The target was an archaeal Endonuclease III.

Target sequence: METPERMTVITLLMRERYGDIDERPREPRDPYRTLIGCVLSHRTRDENSSRAARNLFEEIEGPLDLLTMNQDTLKELIRCSGFYNQKARSIVAISRVLVDDFGGMVPDDRATLMGLPGVGPKTADIVLSHAYQKPAIAVDVHVSRVARRLGLAPDDAGPERVKEALESLVPPDSYRFVDNAFVRHGKEYCRNSKPRCSGCFLRELCTYPGSQSQ

Starting minibinder sequence: SDAIQDFLFFIMNNPAEAAEELMSPAGRREFRRFIEQLRREGEDDQAEDFAELLDFDDSAELAYYLAQD

All structures and outcomes here were predicted by computation, and none was checked in an experiment.

## Step 1: Positions 65 and 69

The binder changed from Y to F at position 65 and D to Q at position 69. Y65 had touched target R43 and V141 and hydrogen-bonded to T44's backbone, while D69 had formed a salt bridge with R43. Predicted binding was reduced, so the starting design remained the template for further mutations. No reliable pose emerged, perhaps because both a hydroxyl and a charge were lost.

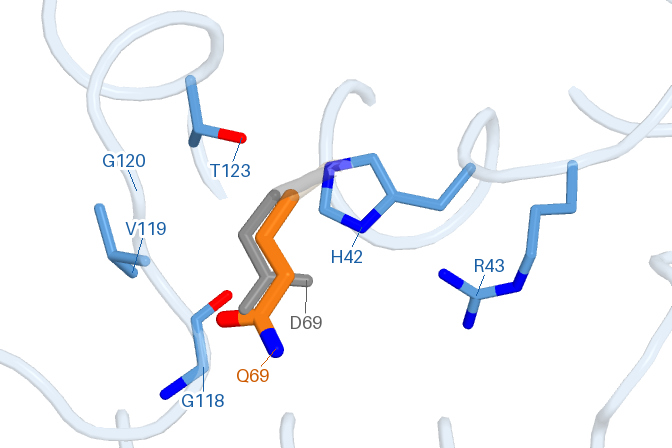
D to Q at position 69, with the old side chain gray, the new one orange and target residues, including H42 and R43, blue. These views use one predicted model apiece and draw its polar contacts as dashes; a bond that most other predictions lack is treated as absent in the text.

## Step 2: Positions 48 and 50

Next came E to A at position 48, which had grazed target R45 and N48, and F to Y at position 50, which had rested against target F83. Predicted binding was essentially unchanged, and the template stayed. A48 still brushed R45, and Y50 kept its ring against F83 while adding a hydrogen bond to that residue's backbone, without evident net benefit.

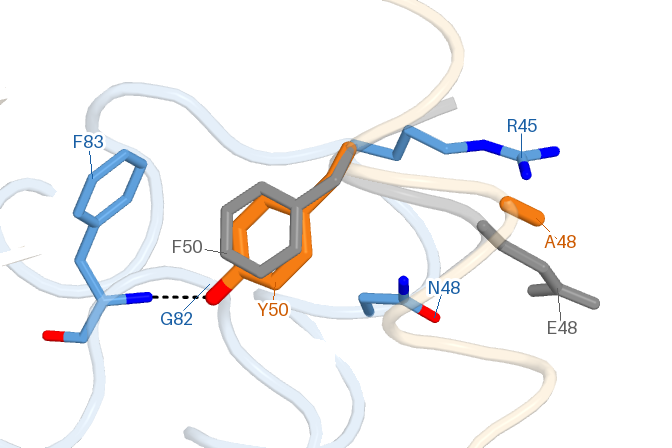
F to Y at position 50 and E to A at position 48, near target R45 and F83.

## Step 3: Positions 12 and 69

This step paired M to L at position 12, nestled against target R43, F83 and Q86, with D to R at position 69, R43's salt-bridge partner. The pair came out ahead in the prediction and became the template. L12 kept the same neighbors. R69 lost the salt bridge but stayed against target H42 and G118, bonding backbone to backbone with K122. These contacts did not readily explain the gain.

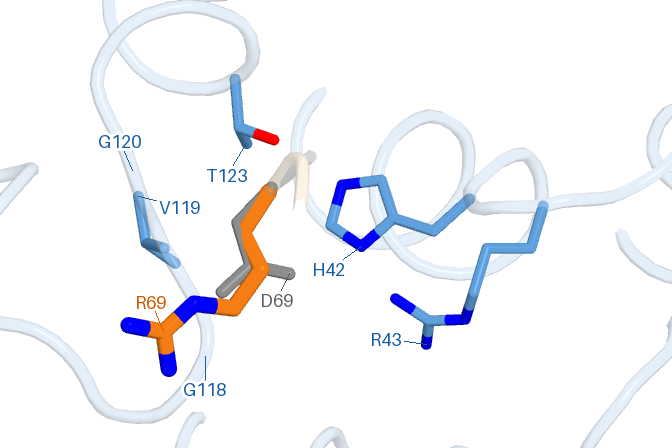
D to R at position 69, near target H42, R43 and G118.

## Step 4: Positions 49 and 56

The mutations were D to N at position 49, which had hydrogen-bonded to target N48 and R45's backbone, and F to Y at position 56, which had skimmed target N192. Predicted affinity was higher, and both were carried forward. N49 kept those bonds and added one to target C80's backbone, plausibly because an amide can donate hydrogen bonds where a carboxylate cannot. Y56 stayed peripheral, while binder Q46 gained bonds to the target backbone at R79 and S81.

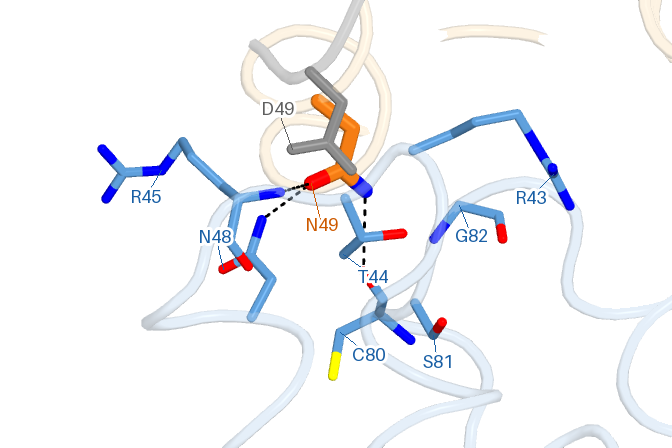
D to N at position 49, near target R45, N48 and C80.

## Step 5: Positions 61 and 65

E to D at position 61 shortened a residue that had paired with target R145 and hydrogen-bonded to N192. Y to K at position 65 replaced the ring beside target R43 and V141. The variant ranked far lower and was dropped. Its placement was uncertain; lysine may have suited the positive R43 poorly.

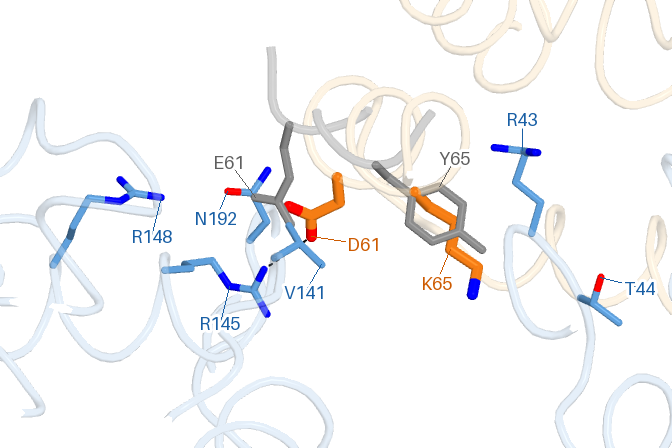
E to D at position 61 and Y to K at position 65, near target R43 and R145.

## Step 6: Positions 46 and 50

The binder's fourth helix took Q to R at position 46 and F to M at position 50. Q46 had bonded to the backbone of target R79 and S81, and F50 had leaned on F83. Predicted binding was much weaker, and neither was kept. No dependable pose showed why, though repulsion from R79 or lost aromatic packing could have contributed.

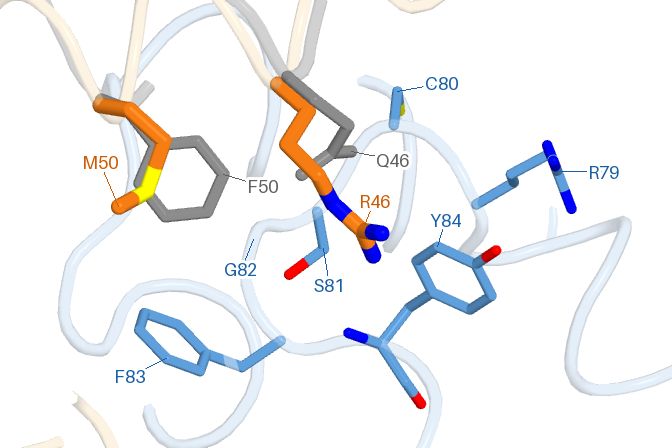
Q to R at position 46 and F to M at position 50, overlaid on the template pose near target R79 and F83.

## Step 7: Positions 57, 61 and 66

Three mutations came together: D to L at position 57, E to Q at position 61 and L to F at position 66. D57 had hydrogen-bonded to target N192 and S193, E61 had paired with R145, and L66's backbone had bonded to R43. The trio fell far behind in the prediction and was discarded. The binder could not be placed reliably, possibly because two acids were removed near a basic surface.

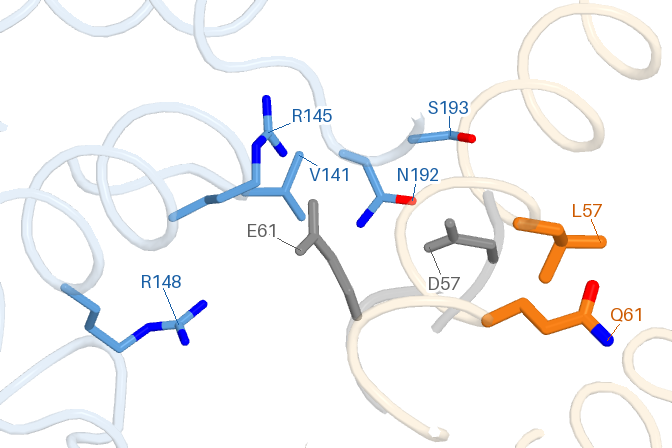
E to Q at position 61 and D to L at position 57, overlaid on the template pose near target R145 and S193.

## Step 8: Positions 46 and 69

Q to S at position 46 shortened the partner of target R79 and S81, while R to N at position 69 altered the terminus beside target H42 and G118. Predicted affinity was lower, so the template held. N69 gained hydrogen bonds to target H42 and R43, but S46 lost both of glutamine's bonds, probably for lack of reach.

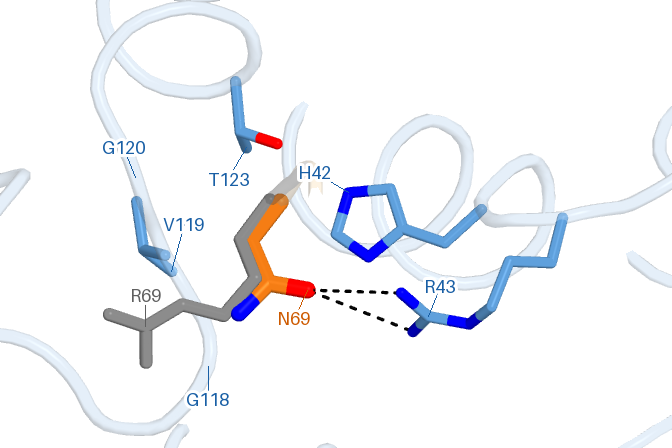
R to N at position 69, near target H42 and R43.

## Step 9: Positions 12 and 48

This step combined L to P at position 12, which had contacted target R43, F83 and Q86, with E to D at position 48, on the fringe of target R45 and N48. It ranked lower and was set aside. D48 remained marginal and P12 lost R43, although binder E61 gained a salt bridge to target R148. Proline, lacking a backbone NH, may have strained the first helix.

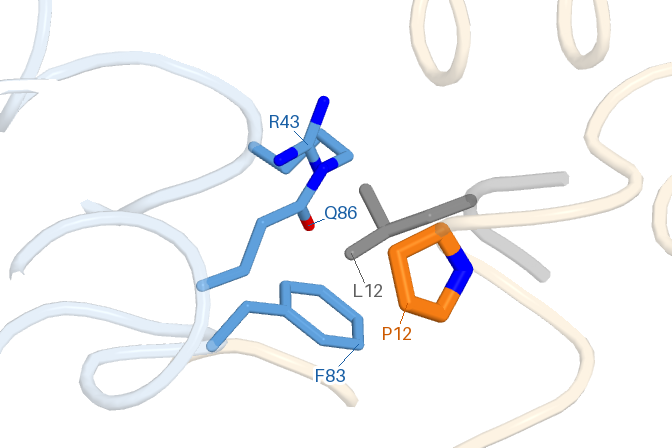
L to P at position 12, near target R43, F83 and Q86.

## Step 10: Positions 11, 57 and 61

I to V at position 11 trimmed a neighbor of target F83. With it came D to G at position 57 and E to Q at position 61, whose partners had included target S193 and R145, respectively. Predicted binding was sharply reduced, leaving the template in place. No trustworthy pose was found. The same two acids had been removed in step 7, suggesting that at least one mattered.

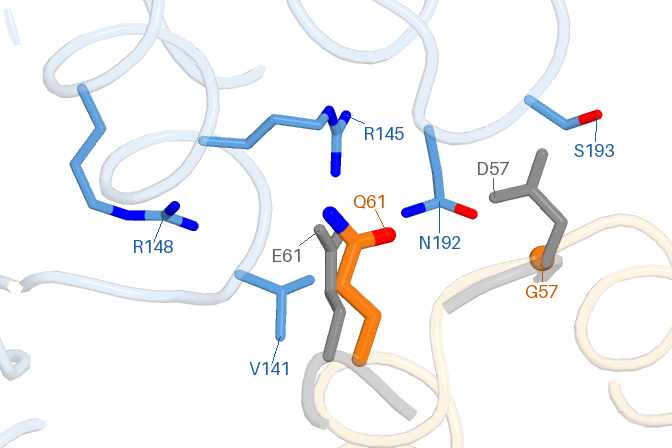
E to Q at position 61 and D to G at position 57, overlaid on the template pose near target R145 and N192.

## Step 11: Positions 64, 65 and 69

The binder received Y to R at position 64, Y to F at position 65 and R to Q at position 69. Both tyrosines had touched target V141 and bonded to the target backbone, and R69 had lain against H42. This combination ranked far lower and was not retained. Its pose was unresolved, but as in step 1, losing the Y65 hydroxyl was a possible cause.

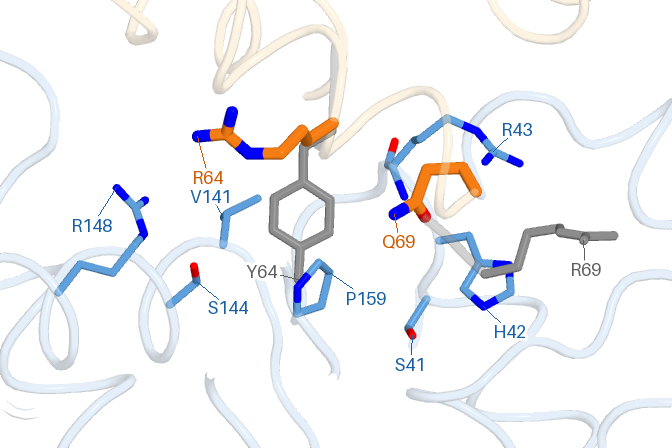
R to Q at position 69 and Y to R at position 64, overlaid on the template pose near target H42 and V141.

## Step 12: Positions 9, 50 and 65

Here the mutations were F to Y at position 9, F to L at position 50 and Y to M at position 65. On the target, F9 had brushed Q86, F50 had met F83, and Y65 had engaged R43, T44 and V141. Predicted affinity was much lower, and none was adopted. Without a credible pose, the loss of two interface rings was only a tentative explanation.

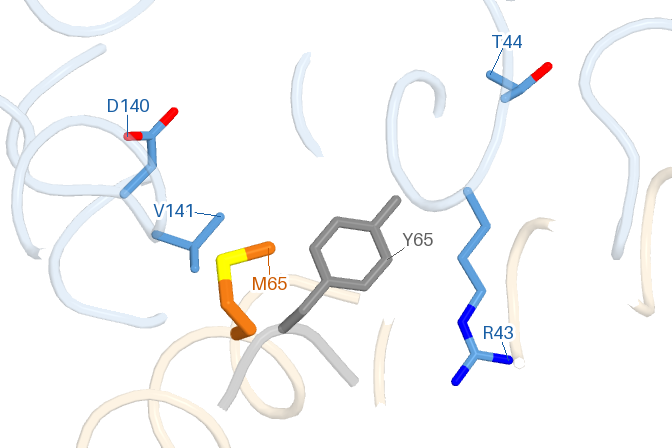
Y to M at position 65, near target R43, T44 and V141.

## Step 13: Positions 52, 53 and 64

E to L at position 52 came with L to F at position 53 and Y to I at position 64. E52 had touched target R45, L53 had lacked a steady partner, and Y64 had contacted target V139, D140, V141 and P159. Predicted binding improved, making this the new template. L52 stayed against R45, F53 reached target R43 and F83, and I64 made only glancing contact. The new ring may have outweighed the lost tyrosine contacts, though no mutation was tested alone.

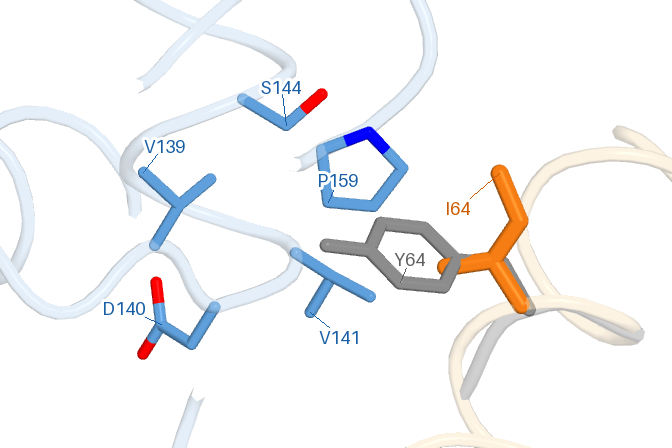
Y to I at position 64, near target V141 and P159.

## Step 14: Positions 60 and 61

A to M at position 60 enlarged a residue with no consistent target contact, and E to D at position 61 shortened the partner of target V141, R145 and N192. The pair came out far behind in the prediction and was dropped. Its placement was unreliable; methionine's bulk or aspartate's shorter reach may have been responsible.

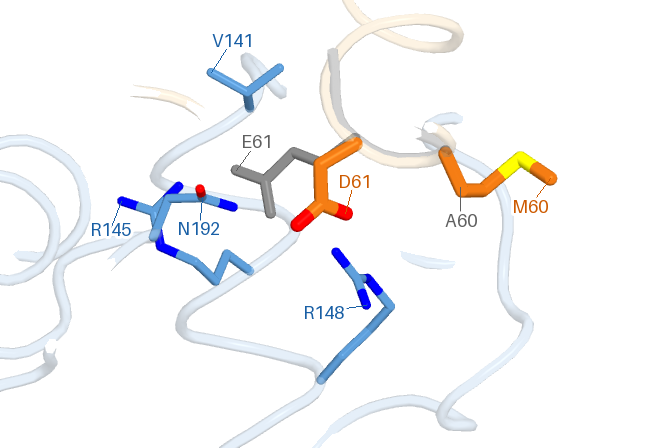
E to D at position 61 and A to M at position 60, overlaid on the template pose near target R145 and N192.

## Step 15: Positions 61 and 68

E to D at position 61, target R145's partner, was joined by Q to E at position 68, which had touched target R43, K122 and V139. Predicted binding was about level, and the template stayed. D61 paired with target R148 instead, while E68 formed a salt bridge with K122 but sat near the target's like-charged D140. Aspartate at 61 was thus tolerable here, perhaps helped by the new charge pairs.

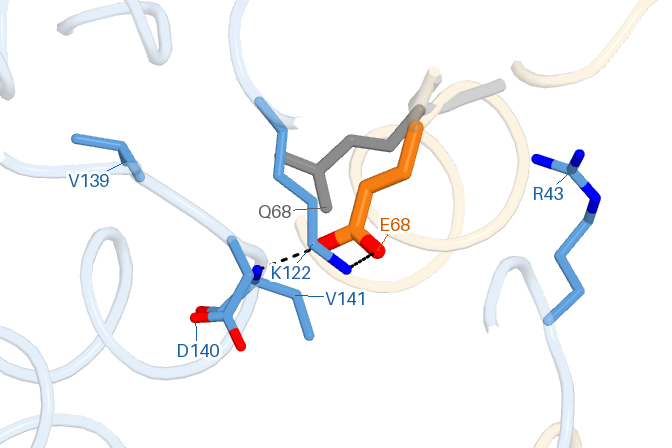
Q to E at position 68, near target K122 and D140.

## What the predictions favored

The best design was the template from step 13, which ranked far above the start and carried L12, N49, L52, F53, Y56, I64 and R69.

Final sequence: SDAIQDFLFFILNNPAEAAEELMSPAGRREFRRFIEQLRREGEDDQAENFALFLDYDDSAELAIYLAQR

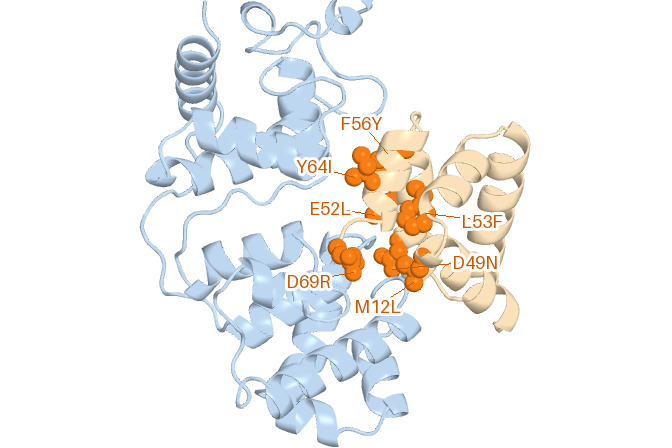
The final complex, with the target pale blue, the binder pale orange and side chains differing from the start as orange spheres.

The predictions favored a hydrophobic cluster around target F83, built from binder L8, I11, L12 and aromatic rings at 50 and 53. Beside it, the binder's amides Q46 and N49 suited the target backbone from R79 to S81. Binder acids E43, D45 and E61 met target R79, R51 and R145, while binder D57 held target N192 and S193. Tyrosine at 65 supplied both packing and a hydrogen bond, whereas the best design needed neither tyrosine at 64 nor an acid at 69.

Because mutations always came in groups, the cautions remain inferences. The predictions favored keeping proline out of position 12, retaining Q46, Y65 and a ring at 50, and not removing the acids at 57 and 61 together.